# Working along the edge of a sheet: a minibinder for a mycobacterial hydrolase

The surface this binder covers is an exposed β-strand, with helices beside it and charged loops nearby. It belongs to an alpha/beta hydrolase fold-3 domain-containing protein from Mycobacteriaceae.

Target sequence: MSGAAAALAKPAVYVGGHLLDLPWPFALAELVAKRLPSLPGVTVEPVRVGETYAEIIQPDGGPRSPHIMLYLHGGAFYVGGPNTHRRAVSHLVRETGQAALLVDYRQGPRFPVSSSVHDCATAFEWLLNRGYRSTDISIVGDSAGGFLSVATALTARQRNLGSPAGLVCWSPGLDFTPTPHRRGRHRDALIGRRAYNALCRSLARVELKAGGTDGIGATTSLLCADLAGLPPTLIQVGSREFVAADAIDFAHRLAGNGVRTTLELWERQIHVFPVLADIIPEGMAALRRASAYLNDLHAAAPGTQPAA

Starting binder: MKLNVVFSLTFDFDGPKDGRPPYFFQIRIIFNDKDGERREKRFREILEEIVELFGGDPTNPEYFYFTKER

Structure prediction before any mutation:
């Protein structure tokens, strides 16, 4: 009891939430995170995906698997990037033995959600041009990156690029439309209703200023999307966080559309806790379960599509 | 690292039931080892919330089979 009450989670847990409240220095999180030491046992290779910076992260000595993870970071479409997420992606690389592409996609306030979606789809296509089959690629993302993971799979389908092997979504945001969101759990959420709704209004304004979009963007609800044909999907979410209700609904809609779906509700866990694997033991545990899932996507039947 | 206690609910329909397509949905509820006896009460609260979203009766075993992992 005293250990839980004295949890050091208060200051560390609010870092992401306070960054979402900051009006101007959205790049500050990346600048500060630049000081985080690299995780041992992996190599990081800077690459360019079109005009977008990205990093290939792989085990020392090379990957032990032909599959690759496309990692799409969170940060409310305003913050985050390679520096804030490289350690979490490096843990995935070490646990799976797979390589990963960590994408520094365009984001707000300069660029709308639809630009983020475009860059992530470009990264998926870039991997295909590098010789990966679509079924060699899994897409992993947290929060806004969870939105982008689903959006990338839907966009790849629309472009006839094939389907990834699977999706892993950590605390995904699934509806950033400006209509007020009411289903969240107020008492235990790191991201409260007011902050989430303010974010959604801001994203809609950036999208409108950029001329809007006919594709997936800030005004798209993934809860209303055509989900048929999406690959096997794992969703890991804290049971009391604001986005949990939408994540549960989305998991049910995936399953109802014939998608092999696994939903993990982690009691009392915070928003994107697997990204915080270095700090939160349950974060590392969830990351390891996701890593096992990612490896299982292709181990079941050699020469067949994973997760039929 | 200590393993968590995992409760699983699985819907797994291999073939058509009333013409419905195959359907796979697994829900895992993961508790910390420190949750103690509150796990049972909290599990039921979560189950009721999930079943309410699905429009079902949480006491009807037709929709669920339950396993406890570790």
């Amino acid at each position: 009891m005293s250990g839980a009450a004295a949890a050091l989670a208060k200051p560390a847990v609010y870092v992401g939430g306070h960054l979402l409240d900051l009006p101007w220095p959205f790049a500050l999180a990346e600048l500060v995170a630049k000081r985080l030491p690299s995780l041992p046992g992996v190599t990081v290779e800077p690459v360019r995906v079109g005009e977008t910076y990205a990093e290939i992260i792989q085990p020392d000595g090379g990957p032990r698997s032909p599959h690759i993870m496309l990692y799409l970071h969170g940060g409310a479409f305003y913050v985050g990037g390679p520096n804030t997420h490289r350690r979490a992606v490096s843990h995935l690389v070490r646990e799976t033995g797979q390589a990963a592409l960590l994408v520094d996609y365009r984001q707000g306030p300069r660029f709308p959600v639809s630009s983020s979606v475009h860059d992530c789809a470009t990264a998926f296509e870039w991997l295909l041009n590098r010789g990966y089959r679509s079924t060699d690629i899994s897409i992993v993302g947290d929060s806004a990156g969870g939105f982008l993971s689903v959006a990338t799979a839907l966009t790849a389908r629309q472009r006839n690029l094939g389907s990834p092997a699977g999706l892993v979504c950590w605390s995904p945001g699934l509806d950033f439309t400006p209509t007020p969101h009411r289903r969240g759990r107020h008492r235990d959420a790191l991201i409260g209703r007011r902050a989430y709704n303010a974010l959604c209004r801001s994203l809609a304004r950036v999208e409108l200023k950029a001329g809007g979009t006919d594709g997936i963007g800030a005004t798209t609800s993934l809860l209303c999307a055509d989900l048929a044909g999406l690959p096997p999907t794992l969703i890991q979410v804290g049971s009391r966080e604001f986005v949990a209700a939408d994540a549960i609904d989305f998991a049910h809609r995936l399953a109802g559309n014939g998608v092999r779906t696994t939903l993990e509700l982690w009691e009392r866990q915070i928003h994107v806790f697997p990204v915080l694997a270095d700090i939160i033991p349950e974060g590392m545990a969830a990351l390891r379960r996701a890593s096992a899932y990612l490896n299982d996507l292709h181990a079941a039947a050699p020469g067949t599509q994973p997760a039929a | 690292m200590k393993l968590n206690v995992v409760f699983s609910l699985t819907f797994d329909f291999d073939g058509p039931k009333d013409g419905r397509p195959p359907y796979f949905f697994q829900i895992r509820i993961i508790f910390n080892d420190k949750d103690g006896e509150r796990r049972e009460k909290r599990f039921r609260e979560i189950l009721e919330e999930i079943v309410e979203l699905f429009g079902g009766d949480p006491t009807n075993p037709e929709y669920f089979y339950f396993t406890k992992e570790r």

All structures and outcomes here are computed predictions, untested by experiment.

The binder has 70 residues, so higher numbers always belong to the target. Its second strand pairs with the target's, making backbone hydrogen bonds to T261, L263, L265 and E267, while its helix reaches I248, H252 and the loops. Each round alters the best design so far, called the baseline.

## Round 1: F25L and T59F

Binder F25, on the pairing strand, rests against target A251, H252, A255 and T261; loop residue T59 has no lasting contact. Together, the substitutions are predicted to strengthen binding greatly, and both enter the baseline.

L25 keeps A251 and T261, while F59 remains unengaged. Binder Y23 gains a hydrogen bond to H252, and P21 meets N257 and G258. The smaller leucine may let its neighbors settle, though neither substitution is tested alone.

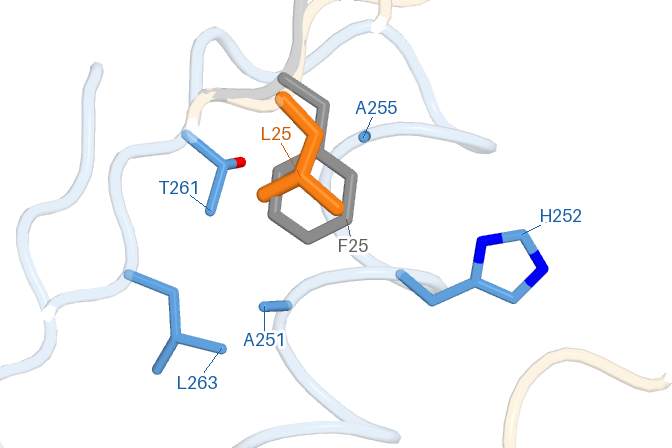
F25L beside target A251, H252, A255 and T261, with the old side chain gray, the new one orange and target residues blue. Dashes in these pictures mark polar contacts in a single prediction; the text follows the consensus of the predictions, so the two can differ.

## Round 2: Q26Y and R42E

Binder Q26 pairs through its backbone with T261 and L263. R42, on the helix, lies against R240 and forms a salt bridge with E267. This variant is far less likely to bind, by the model.

It has no reliable placement on the target. Putting a negative charge near E267 is a plausible cause, but the tyrosine could contribute.

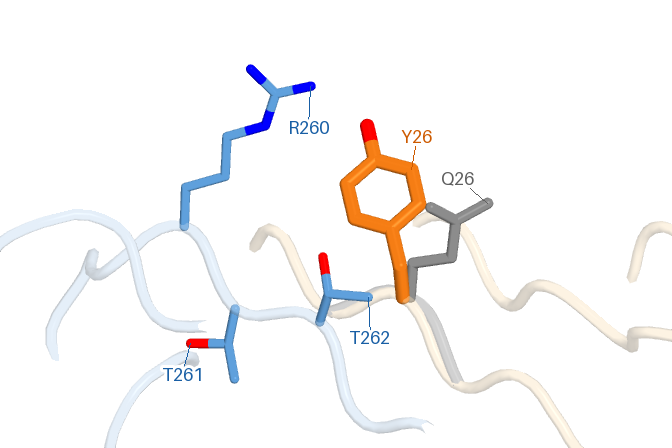
Q26Y with target R260, T261 and T262.

## Round 3: V6I and R28K

V6, on the binder's first strand, has no regular target partner. R28 pairs with L263 and L265 and forms a salt bridge with E264. The changes are predicted to be harmless but bring no gain, so the baseline stays.

I6 grazes R289. K28 keeps the backbone bonds and loses the salt bridge, suggesting that this charge pair matters little.

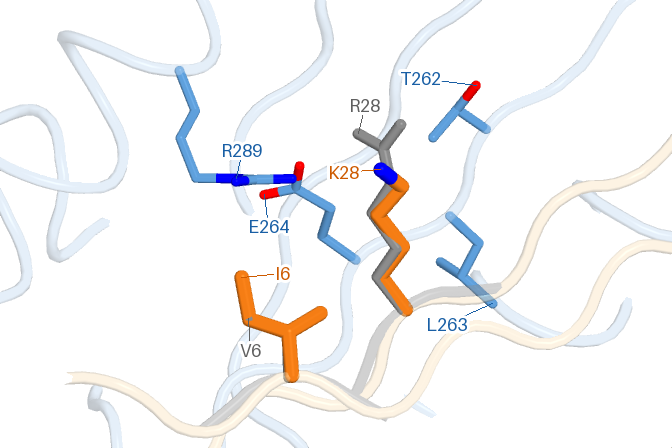
R28K and V6I with target T262, L263, E264 and R289.

## Round 4: R42N

Asparagine replaces the binder arginine that reaches R240 and E267. The substitution is computed to be highly unfavorable.

N42 holds no lasting contact, and farther along the helix I50 leaves I248 and L53 leaves A245. Arginine's length and charge probably help anchor the whole helix.

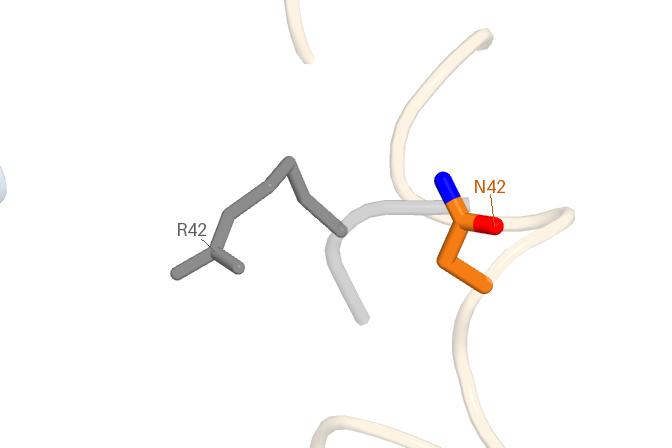
R42N, with the old binder laid onto the new pose and no target residue close enough to draw.

## Round 5: P22E and Y23Q

Binder loop residue P22 brushes A255 and G258. Y23, starting the pairing strand, hydrogen-bonds to H252 and covers H252, A255 and G256. The result is a poorer predicted binder.

E22 finds no steady partner, Q23 touches only G258, and P21 loses its contacts. New contacts from binder M1 and F13 apparently cannot make up for the lost ring, the lost proline rigidity, or both.

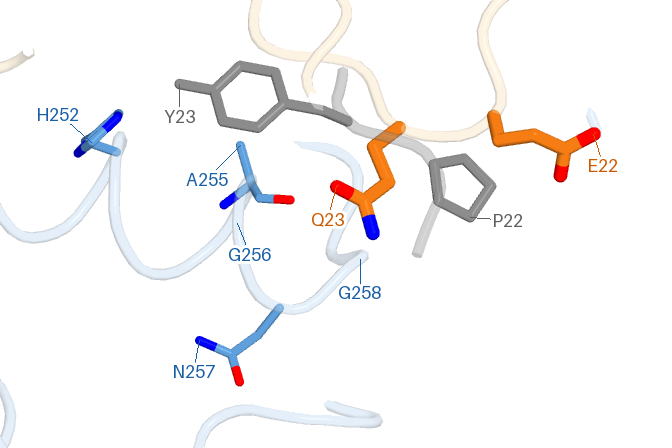
Y23Q and P22E with target H252, A255, G256 and G258.

## Round 6: F31K

F31 ends the binder's pairing strand and leans on E267. Lysine here is predicted to weaken binding sharply.

K31 still touches E267, but R42 loses its salt bridge to that glutamate, and P21 loses its contacts. A positive charge near an acid looks attractive, yet here it may disturb an existing pair.

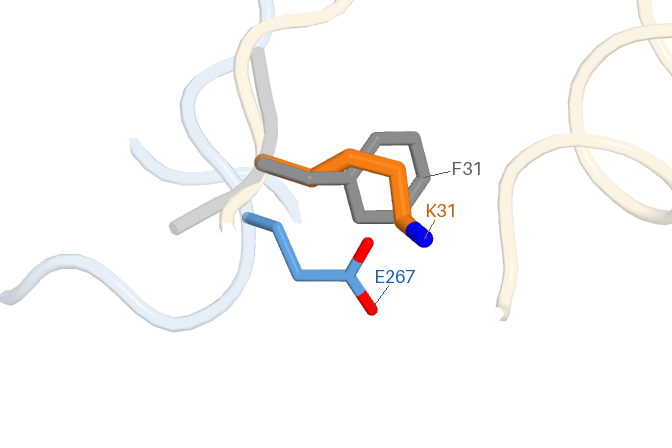
F31K beside target E267.

## Round 7: I27Y and I30L

Both isoleucines lie on the pairing strand, I27 against L263 and I30 against E264 and W266. Replacing them is predicted to be very harmful.

Y27 additionally reaches I248, and L30 reaches R289, while binder I50 leaves I248 and Y23 no longer rests on H252. Tyrosine may crowd the helix, and leucine generally suits strands less well than isoleucine; either could be responsible.

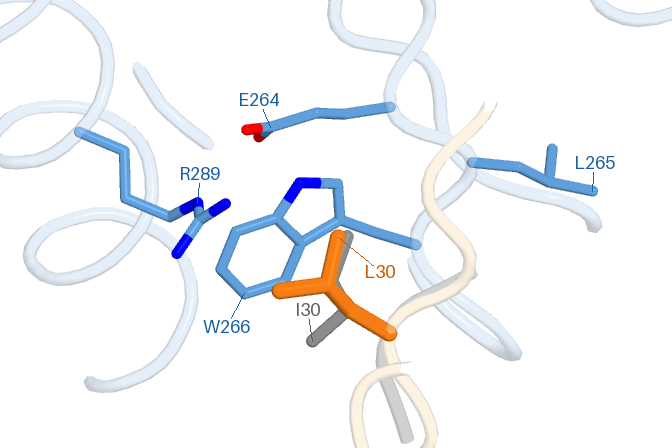
I30L with target E264, L265, W266 and R289.

## Round 8: R42Q

Glutamine now replaces the binder arginine that pairs with E267. By the model, the design is less likely to bind.

Q42 has no persistent contact and L53 leaves A245, although binder E69 gains a salt bridge to R289. The penalty is milder than with the shorter asparagine, but neither neutral amide seems able to do arginine's job.

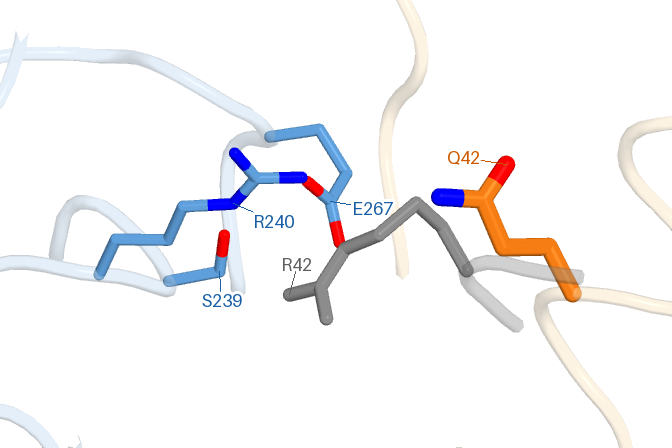
R42Q with target S239, R240 and E267.

## Round 9: I27G and F31H

These substitutions replace the strand side chains touching L263 and E267, respectively. The combination is computed to be strongly unfavorable.

The binder cannot be placed with confidence, so there are no contacts to read. Glycine removes nonpolar surface and may loosen the strand; histidine's share is unknown.

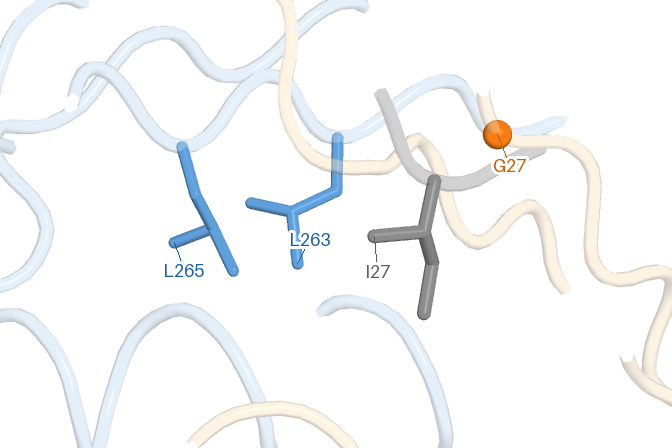
I27G near target L263 and L265, with the variant laid onto the earlier design's pose.

## Round 10: Q26T

Binder Q26 holds T261 and L263 through its backbone. Threonine leaves predicted binding about the same and is not carried forward.

Those bonds persist, as expected for a residue comfortable in strands. Binder M1 and L3 pick up E282 and W266 without evident benefit.

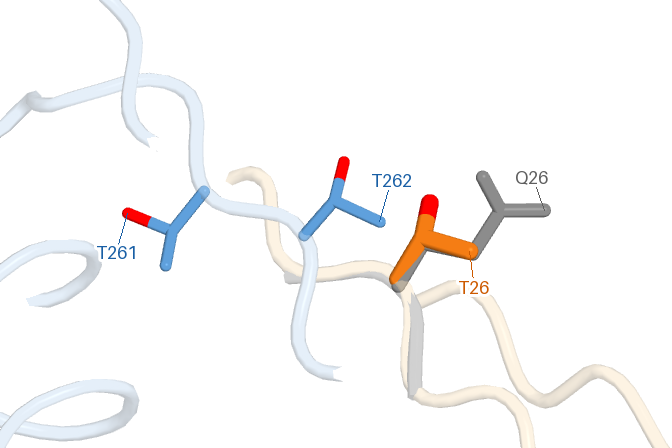
Q26T beside target T261 and T262.

## Round 11: M1L and L53V

The binder's terminal M1 has no stable contact, while helix residue L53 sits on A245 and I248. This pair gives a better predicted binder and becomes the baseline.

L1 stays free. V53 keeps both partners and adds D249, and binder E49 now meets I248. A shorter side chain may let the helix sit closer, although the two effects are not separated.

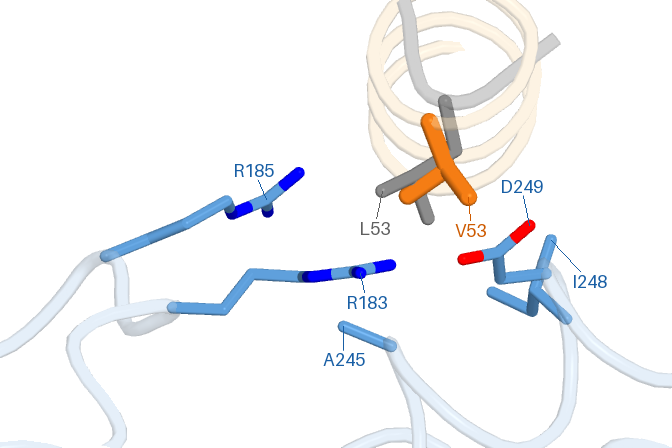
L53V with target R183, R185, A245, I248 and D249.

## Round 12: I27M

Methionine replaces the strand isoleucine lying against L263. The change is predicted to weaken binding.

M27 only skims L263. Being nonpolar appears insufficient here: isoleucine's compact, branched shape probably fits better and steadies the strand.

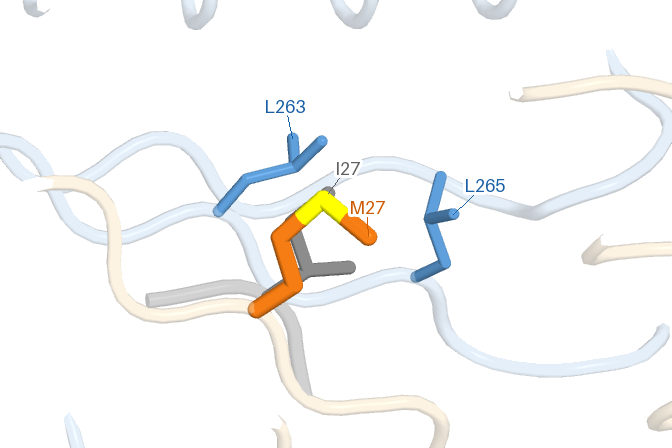
I27M beside target L263 and L265.

## Round 13: Y23R and F54M

Binder Y23 bonds to H252, and F54, on the helix, touches both H252 and I248. Exchanging these rings is computed to be unfavorable.

M54 retains both partners, whereas R23 keeps A255 and G256 but loses H252. Binder I29 also leaves L265. The lost histidine contact is a likely contributor, though methionine may matter too.

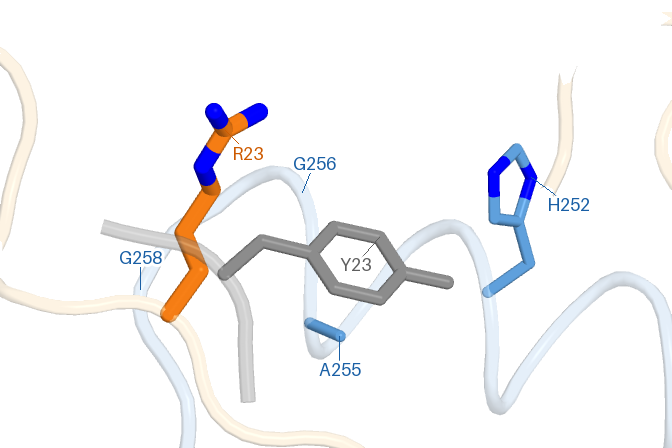
Y23R with target H252, A255, G256 and G258.

## Round 14: I27R and I29P

In the middle of the pairing strand, I27 and I29 meet L263 and L265. The variant is a far poorer predicted binder.

No dependable complex emerges. Arginine brings charge to a nonpolar patch, and proline lacks the backbone NH that sheets use, so either might disrupt the pairing.

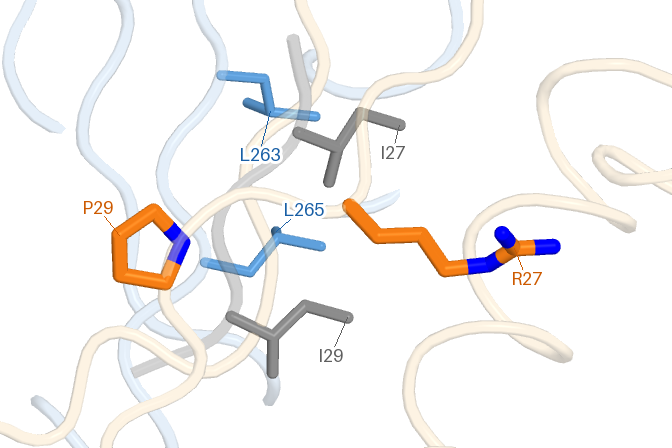
I27R and I29P near target L263 and L265, with the variant laid onto the earlier design's pose.

## Round 15: Y23M and D57N

Binder Y23 spans H252, A255 and G256; loop residue D57 has no consistent partner. The substitutions are predicted to be harmful.

M23 retains only A255, N57 stays unengaged, and I29 leaves L265. Every replacement of Y23 so far loses its H252 contact, which points to the tyrosine, although each comes with another substitution.

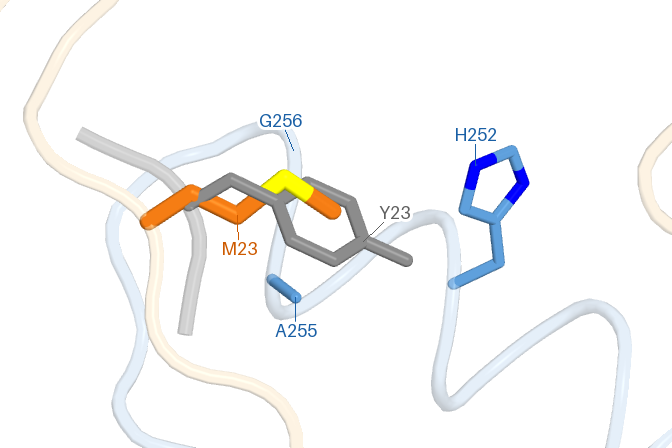
Y23M with target H252, A255 and G256.

## Round 16: Q26I

Isoleucine replaces the binder glutamine whose backbone pairs with T261 and L263. It is predicted to be helpful and joins the baseline.

The backbone bonds remain, while N32 and I50 lose packing against E282 and I248, so contacts do not explain the gain. Since threonine is also β-branched and made no difference, isoleucine's more nonpolar character may count.

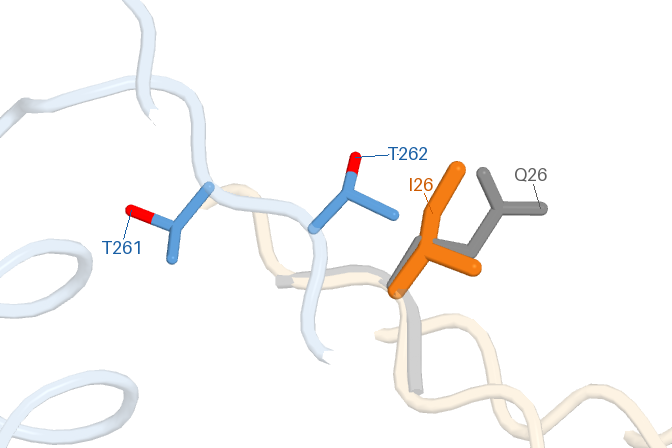
Q26I beside target T261 and T262.

## Round 17: V6I and I30L

Binder V6 lacks a steady contact; I30 rests on E264 and W266 and pairs with L265 and E267. The model finds this variant much less likely to bind.

L30 keeps those contacts and adds R289, which I6 brushes, while R28 loses its E264 salt bridge. V6I is tolerated in round 3 and I30L also features in round 7, making leucine the likelier cause, perhaps through its weaker strand preference.

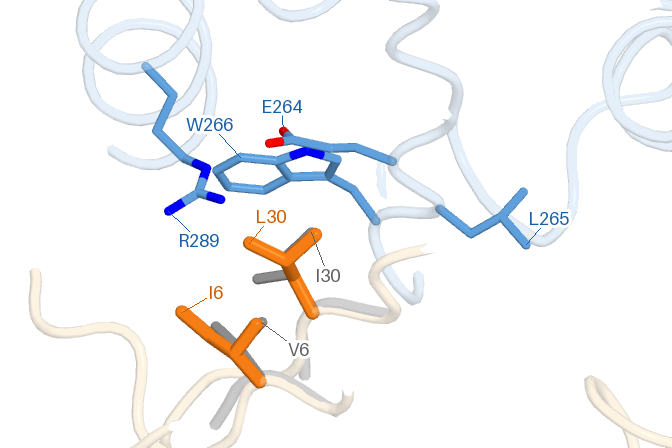
I30L and V6I with target E264, L265, W266 and R289.

## The resulting design

The best design comes from round 16 and carries M1L, F25L, Q26I, L53V and T59F. It is a far better predicted binder than the start, with a confidently modelled interface.

Final sequence: LKLNVVFSLTFDFDGPKDGRPPYFLIIRIIFNDKDGERREKRFREILEEIVEVFGGDPFNPEYFYFTKER

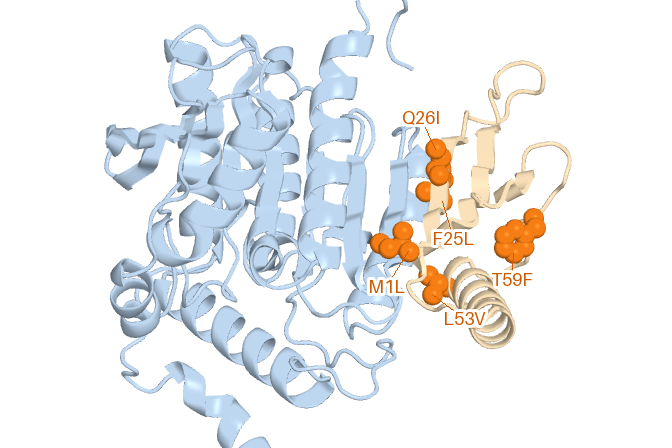
The final complex, with the target pale blue, the binder pale orange and side chains that differ from the start as orange spheres.

## What this target wants

The predictions favor a regular binder strand whose positions 24, 26, 28 and 30 pair with the target's backbone from T261 to E267. Isoleucine is preferred at 26 and 27, and probably at 30. At the strand's ends, they favor tyrosine at 23 to engage H252 and phenylalanine over lysine at 31.

On the helix, they favor a long, positive arginine at 42, facing E267. Modest nonpolar side chains, L25 and V53, appear to suit the target's helix, with F54 beside them, though that evidence comes from paired substitutions.

The predictions argue against neutralizing position 42 or adding positive charge at 31 and, less directly, against glycine, proline, or a bulky or charged side chain where the strand meets target L263 and L265.